Researcher: This nanobody covers a surface of helices and adjoining loops on a Streptomyces acyl carrier protein.

Target: MSTQQTKSTAEGTEAAHLDQVLAIVRAALGKPGLTPDDEVMDYGGTSLSVVLILSKLKNELGLGVDLRALDGSVTARSLVRASR

Starting nanobody: QVQLVESGGGLVQAGGSLRLSCAASGNLSRFRIVGWYRQTPGSQRELVATILRRGGSYAGNTNYVDSVKGRFTISGDNAKNTVYLQMSSLKPEDTAVYYCNLLTQEDDELGDENYWGQGTQVTVSS

The two are predicted to dock like this:
Amino acid sequence: MSTQQTKSTAEGTEAAHLDQVLAIVRAALGKPGLTPDDEVMDYGGTSLSVVLILSKLKNELGLGVDLRALDGSVTARSLVRASR
Amino acid sequence: QVQLVESGGGLVQAGGSLRLSCAASGNLSRFRIVGWYRQTPGSQRELVATILRRGGSYAGNTNYVDSVKGRFTISGDNAKNTVYLQMSSLKPEDTAVYYCNLLTQEDDELGDENYWGQGTQVTVSS
Repeated sequence: MSTQQTKSTAEGTEAAHLDQVLAIVRAALGKPGLTPDDEVMDYGGTSLSVVLILSKLKNELGLGVDLRALDGSVTARSLVRASR
Repeated sequence: QVQLVESGGGLVQAGGSLRLSCAASGNLSRFRIVGWYRQTPGSQRELVATILRRGGSYAGNTNYVDSVKGRFTISGDNAKNTVYLQMSSLKPEDTAVYYCNLLTQEDDELGDENYWGQGTQVTVSS
């Protein structure tokens, strides 16, 4: 079992989920060029977009999101960091 | 425990106005999404309007279904923990039970929670 696969496991898991979460956010907004740090509400997102994104994260990826952590920003990266 | 109480429904003539209130109580997080939905017998609940609370404020990010745009306005009052739906130019097809929905999170819980009110009847006579 390679020790290289276990180092930075938390960071590796975040990186893996980021691509999946970003894809969900891009699709929900219709913005294929959205970056992980772009604020959803600044790129066509609405309160409904956020509901749909949270639902897809739960249903498709099994991710629960700590909503308190989204109070400052809603981006693909903040969603990943607020999830487990 | 979070509780929601809707009020403001009633009977009104076509062309009239009503203001619905959704008062929330309990240990609410700063991040919240409040929605108004409506339902007629034999149909599923239909989204009407939503508003996002973020950074301690209801500043912005509303959404409306096309059939109510320009007639209904959703707004929030932080001091009262209350969200309003101002309904104007009411039509008989707006007749329904209106439900408030709150998507938020209690302290110490992971994941979002949906809370629903009991509903308030709106009847628009022709």

Modeller: Structures and binding effects alike are computed, with no experimental test. Numbering is sequential along each chain, not by antibody convention. Residues are the nanobody's unless marked as the target's. Each step modifies the incumbent, the best design so far.

Researcher: First come leucine in place of Arg30, proline of Leu52, lysine of Arg54 and arginine of Gly55. Stronger or weaker?

Modeller: Far weaker, as predicted, with no reliable pose. Arg30 in CDR1 and Arg54 in CDR2 form salt bridges with target Asp71 and Glu39, Leu52 touches target Met41, and Gly55 hydrogen-bonds to target Asp71. Any of these changes could be responsible.

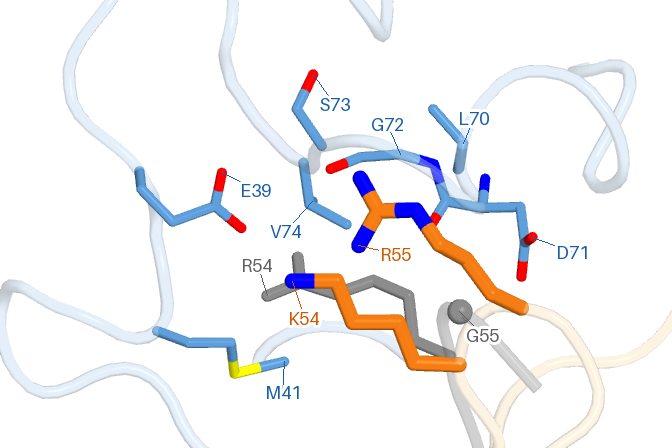
Lysine for Arg54 and arginine for Gly55 near target Glu39 and Asp71, with old side chains gray, new ones orange and target residues blue. Each close-up shows one of several predicted models, with close polar atoms joined by dashes; only those that persist from model to model count as bonds in the text.

Researcher: What does leucine in place of Asp112 do?

Modeller: It weakens predicted binding and leaves the pose uncertain. This CDR3 aspartate rests against target Leu67, which should suit leucine, so that contact offers no explanation.

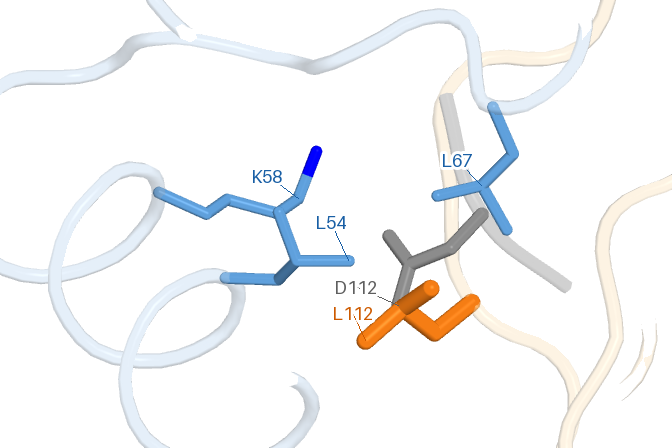
Leucine for Asp112 near target Lys58 and Leu67.

Researcher: Tell me whether glutamine in place of Ser29, arginine of Ile33, glutamate of Gln105 and phenylalanine of Gly111 affect binding.

Modeller: They seem to: modelled binding weakens sharply. Arginine may be unwelcome where Ile33 meets target Ser47 and Val50, and glutamate cannot donate Gln105's hydrogen bond to the backbone of target Leu67.

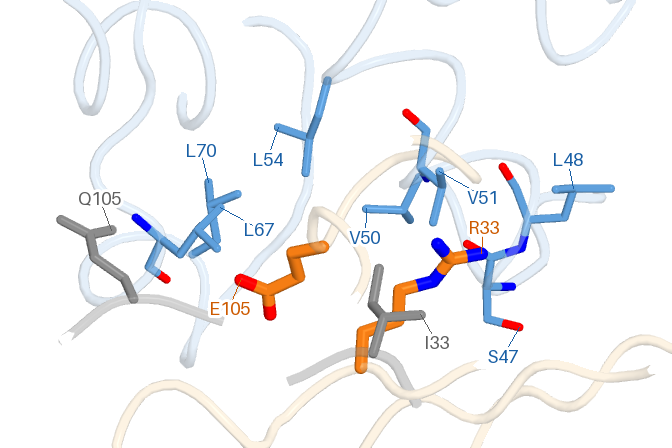
Glutamate for Gln105 and arginine for Ile33 near target Val50 and Leu67.

Researcher: What's the verdict on proline in place of Ser29 and Gly56, tyrosine of Phe31 and serine of Leu103?

Modeller: Unfavorable: much weaker predicted binding. Phe31 nestles among target Leu67, Leu70, Asp71 and Val74, and Leu103 covers target Val51. Hydroxyls may suit these mostly greasy spots poorly, or the prolines may distort the loops.

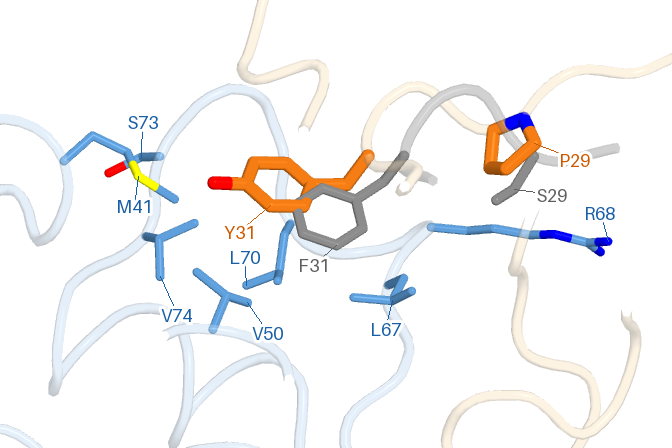
Tyrosine for Phe31 and proline for Ser29 near target Arg68 and Leu70.

Researcher: With aspartate in place of Ser29, arginine of Ile33, serine of Leu103 and tyrosine of Thr104, does binding drop?

Modeller: Yes, steeply, in the prediction. Polar groups again replace the side chains against target Val50 and Val51, a plausible but unisolated cause.

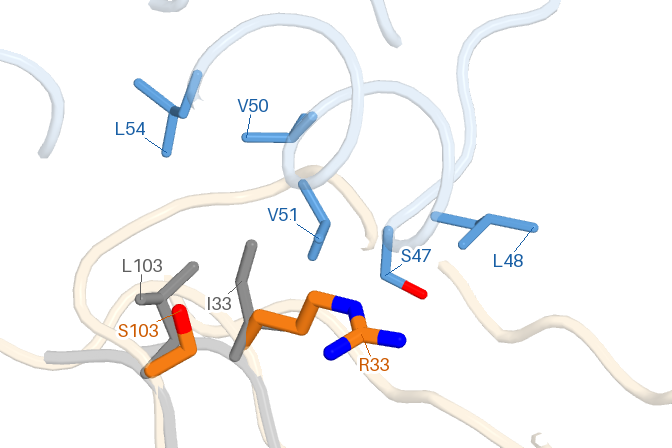
Arginine for Ile33 and serine for Leu103 near target Val50 and Val51.

Researcher: Is proline in place of Gly55 an upgrade or a downgrade?

Modeller: A large predicted downgrade. Glycine's backbone hydrogen-bonds to target Asp71. Proline lacks the amide hydrogen and restricts the backbone, probably spoiling that pairing.

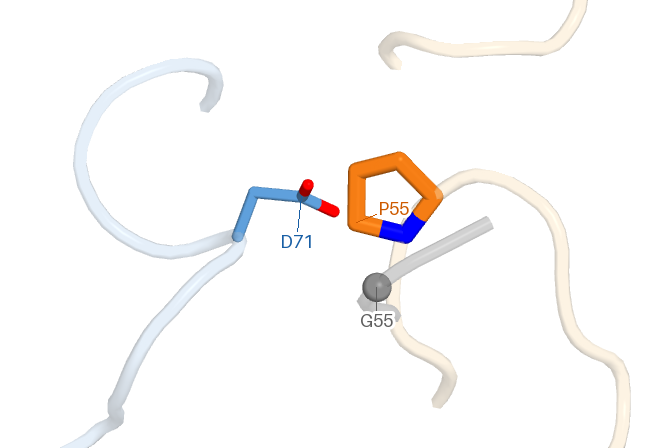
Proline for Gly55 near target Asp71.

Researcher: Does valine in place of Thr50 make a stronger binder or a weaker one?

Modeller: A weaker one is predicted. This CDR2 threonine only grazes target Ser47, but valine is nearly the same shape, which suggests the hydroxyl matters.

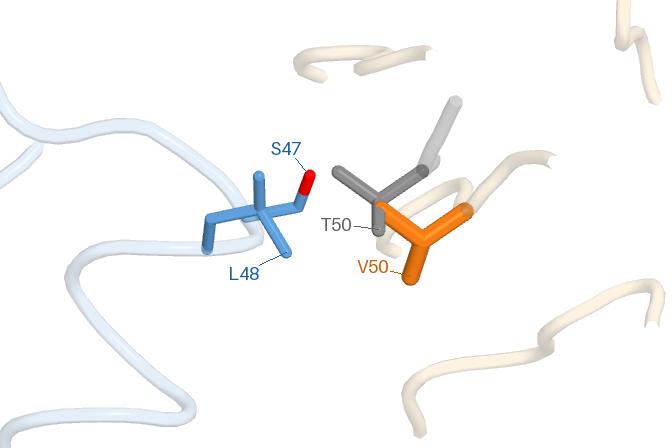
Valine for Thr50 near target Ser47 and Leu48.

Researcher: What does isoleucine in place of Thr104 do?

Modeller: It weakens computed binding. Thr104 hardly reaches target Leu67 and the variant has no dependable pose, so the cause is unclear.

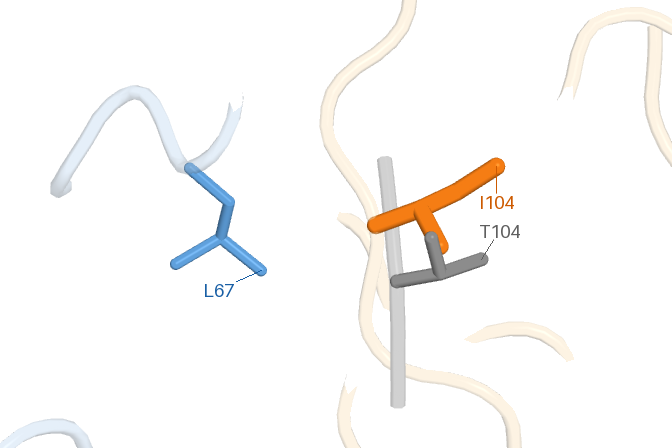
Isoleucine for Thr104 near target Leu67.

Researcher: Does tryptophan in place of Phe31 affect binding?

Modeller: It seems to: predicted binding weakens. The larger ring may overfill the space between target Leu67, Leu70 and Val74.

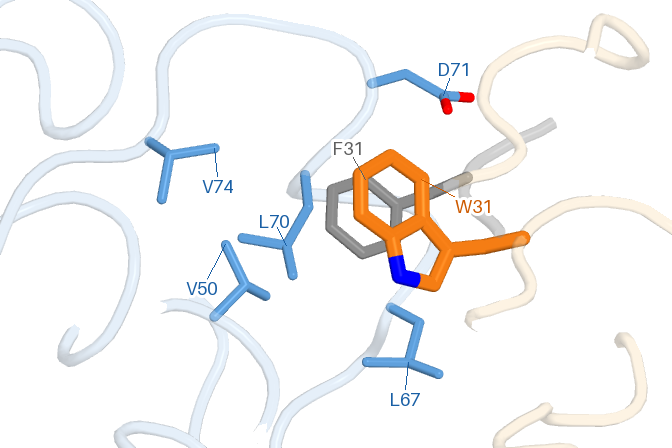
Tryptophan for Phe31 near target Leu67, Leu70 and Val74.

Researcher: And the verdict on isoleucine in place of Phe31?

Modeller: Unfavorable: far weaker modelled binding. Isoleucine is hydrophobic too, but its branched shape probably cannot reproduce the flat ring's packing.

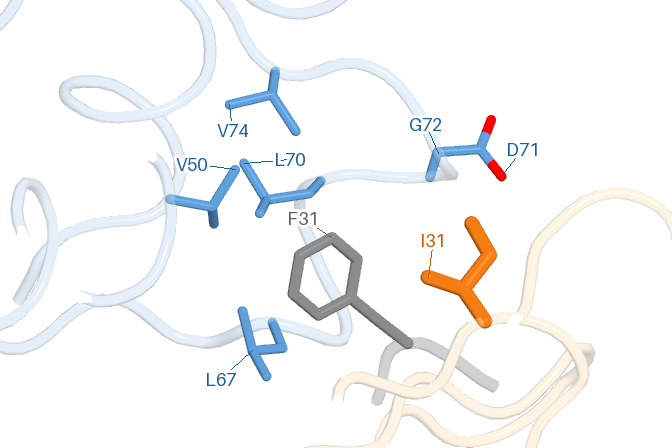
Isoleucine for Phe31 near target Leu70 and Val74.

Researcher: Judge valine in place of Phe31: does binding drop?

Modeller: Yes, the prediction drops heavily. Valine is smaller still. Both aliphatic replacements fare worse than tryptophan, suggesting this spot prefers a ring of phenylalanine's size.

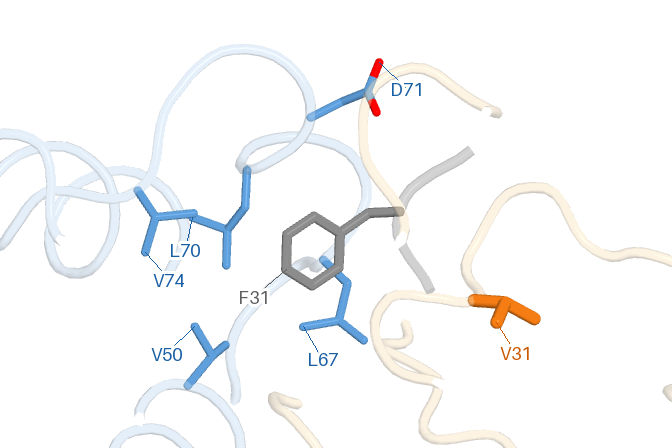
Valine for Phe31 near target Leu67 and Val74.

Researcher: Take tyrosine in place of Phe31, leucine of Thr104, serine of Asp107 and aspartate of Glu109. Upgrade or downgrade?

Modeller: A large computed downgrade. The three CDR3 residues merely brush target Leu67 or Arg68, so tyrosine's hydroxyl is a suspect, though changing Thr104 alone also hurts.

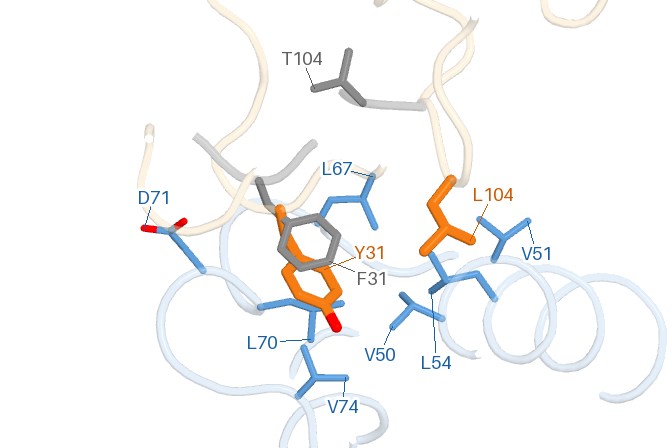
Tyrosine for Phe31 and leucine for Thr104 near target Leu67 and Leu70.

Researcher: With valine in place of Ser29, is the binder stronger or weaker?

Modeller: Stronger, by prediction, and this becomes the incumbent. Serine scarcely touches target Arg68, whereas valine packs against it, plausibly using arginine's hydrocarbon stretch. Backbone hydrogen bonds also appear between Thr50 and target Ser47, and between Asp107 and target Arg68.

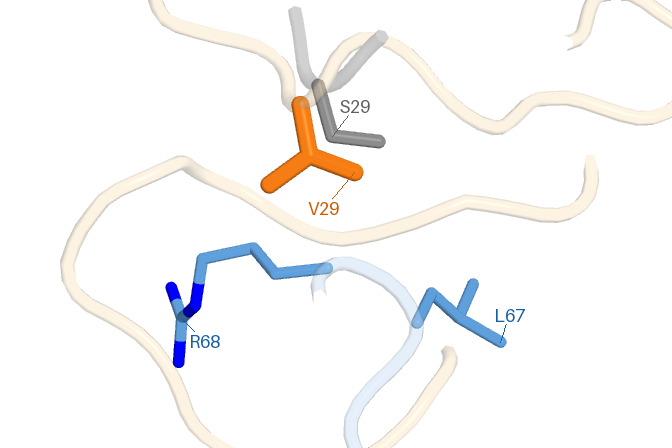
Valine for Ser29 near target Leu67 and Arg68.

Researcher: What do lysine in place of Arg30, aspartate of Leu103, phenylalanine of Leu110 and methionine of Asp112 do?

Modeller: They greatly weaken predicted binding. Aspartate puts charge beside target Val51, and methionine cannot keep the salt bridge Asp112 now makes with target Lys58. Either may contribute.

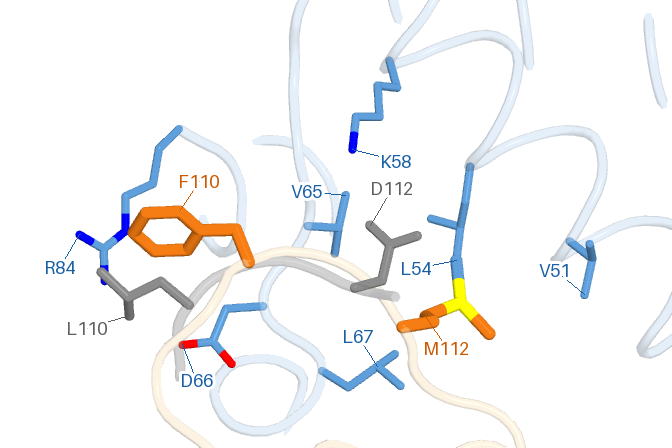
Methionine for Asp112 and phenylalanine for Leu110 near target Lys58 and Arg84.

Researcher: Tell me whether aspartate in place of Thr50, leucine of Ile51, proline of Arg54 and lysine of Leu103 matter.

Modeller: They appear to: modelled binding falls sharply. Together they threaten Thr50's hydrogen bonds to target Ser47, Arg54's salt bridge with target Glu39 and Leu103's packing against target Val51.

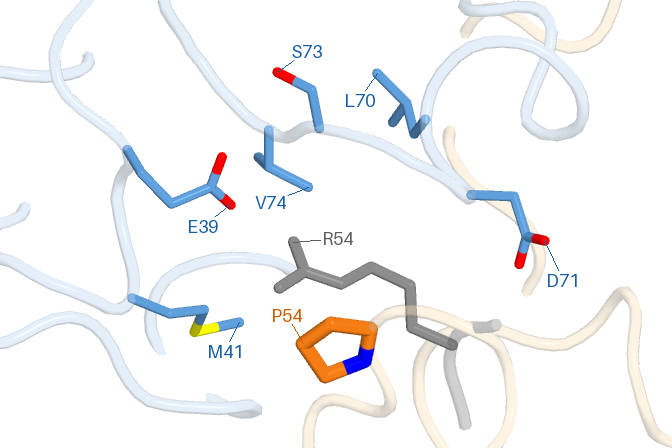
Proline for Arg54 near target Glu39 and Asp71.

Researcher: What's the verdict on tyrosine in place of both Ile33 and Thr50, leucine of Ile51 and glutamate of Leu110?

Modeller: Unfavorable: much weaker expected binding. Ile33 lies against target Val50 and Val51, and Thr50 against target Ser47. Bulky rings may crowd this stretch, though no trustworthy pose shows it.

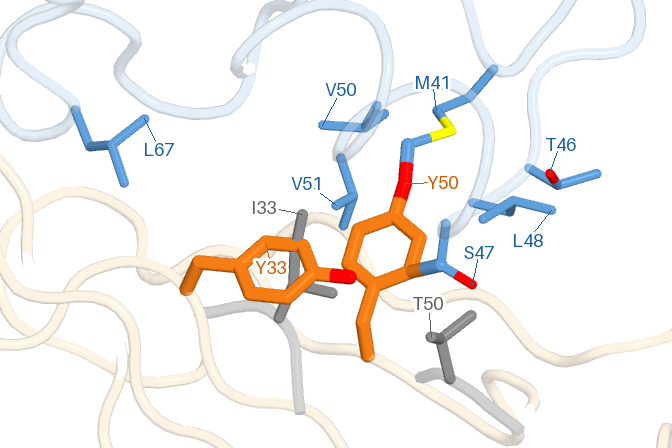
Tyrosine for Ile33 and Thr50 near target Ser47 and Val50.

Researcher: Does binding drop with tyrosine in place of Asp112?

Modeller: Yes, predicted binding drops a long way. The ring packs against target Leu54, Val65 and Leu67 and hydrogen-bonds to that valine's backbone. But the salt bridge with target Lys58 disappears, as do Thr50's backbone bond to target Ser47 and framework Leu47's contact with target Leu48. Local gains apparently cost the wider fit.

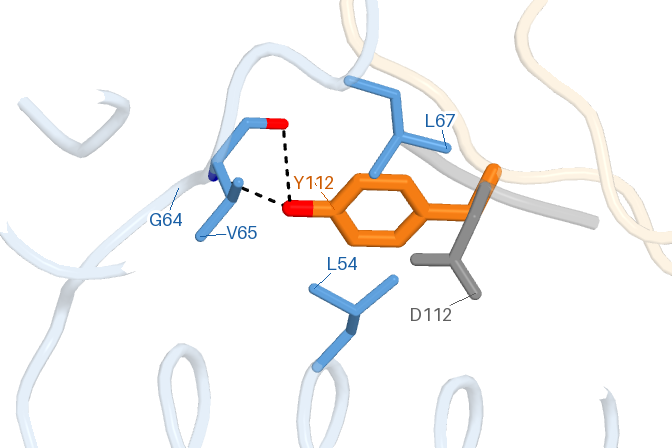
Tyrosine for Asp112 near target Leu54, Val65 and Leu67, with the old binder laid onto the new pose.

Researcher: Are isoleucine in place of Val29, aspartate of Glu106, leucine of Asp108 and threonine of Asp112 an upgrade or a downgrade?

Modeller: A large predicted downgrade. The first three positions border target Arg68, and threonine gives up the charge pairing with target Lys58. The blame cannot be divided.

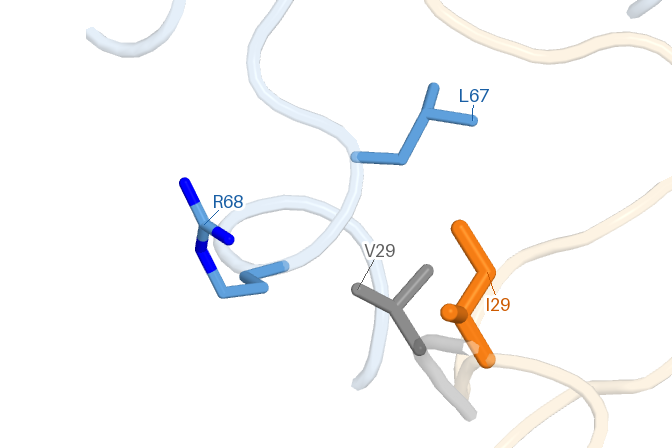
Isoleucine for Val29 near target Leu67 and Arg68.

Researcher: Consider serine in place of Arg30, valine of Ile33, tyrosine of Asp107 and isoleucine of Leu110. Stronger or weaker?

Modeller: Far stronger, as predicted, and all are kept. Ser30 trades a salt bridge for a hydrogen bond to target Asp71, and Val33 stays against target Val51. Tyr107 gives up aspartate's bond to target Arg68 and lies against target Leu54, Ser55 and Lys58. Ile110 packs against target Asp66 and Arg68, where leucine makes little contact. Gln105 lets go of target Leu67, while Val29 reaches it. CDR3 seems to settle differently, but no single change can be credited.

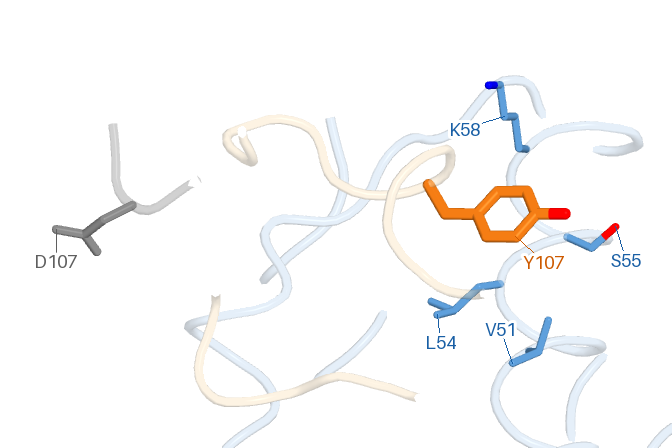
Tyrosine for Asp107 near target Leu54, Ser55 and Lys58, with the old binder laid onto the new pose.

Researcher: Which design is best overall?

Modeller: That one, which also retains Val29. It has a confidently modelled interface and far stronger predicted binding than the start.

Final nanobody: QVQLVESGGGLVQAGGSLRLSCAASGNLVSFRVVGWYRQTPGSQRELVATILRRGGSYAGNTNYVDSVKGRFTISGDNAKNTVYLQMSSLKPEDTAVYYCNLLTQEYDEIGDENYWGQGTQVTVSS

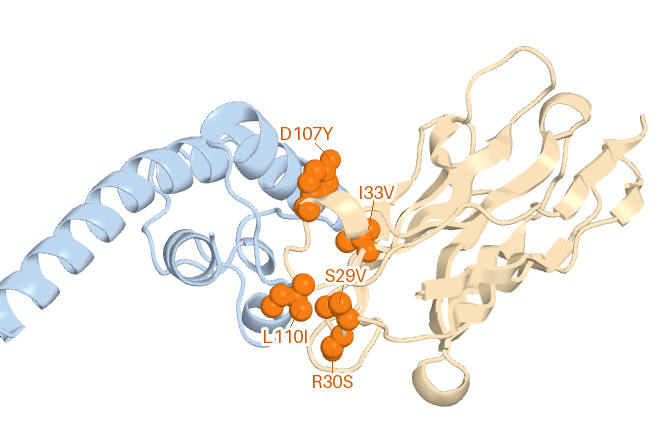
The final complex, target pale blue and binder pale orange, with side chains that differ from the start as orange spheres.

Researcher: What does this target want from a binder?

Modeller: The predictions favor Phe31 among target Val50, Leu67, Leu70 and Val74, with compact Val29 against target Leu67 and Arg68. Aliphatic Val33 and Leu103 cover target Val51, while aromatic Tyr107 and aliphatic Ile110 extend the packing, though these rest on combined changes.

Polar contacts complete the interface: Thr50 and framework Asn61 and Asn63 with target Ser47, Ser30 and Gly55 with target Asp71, and Arg54 with target Glu39.

The predictions argue against resizing Phe31, putting proline at 55, removing Thr50's hydroxyl or placing isoleucine at 104. Less certainly, they discourage polar residues at 33 and 103. Leucine and tyrosine at 112 also fare poorly, although Asp112 makes no steady contact in the final model.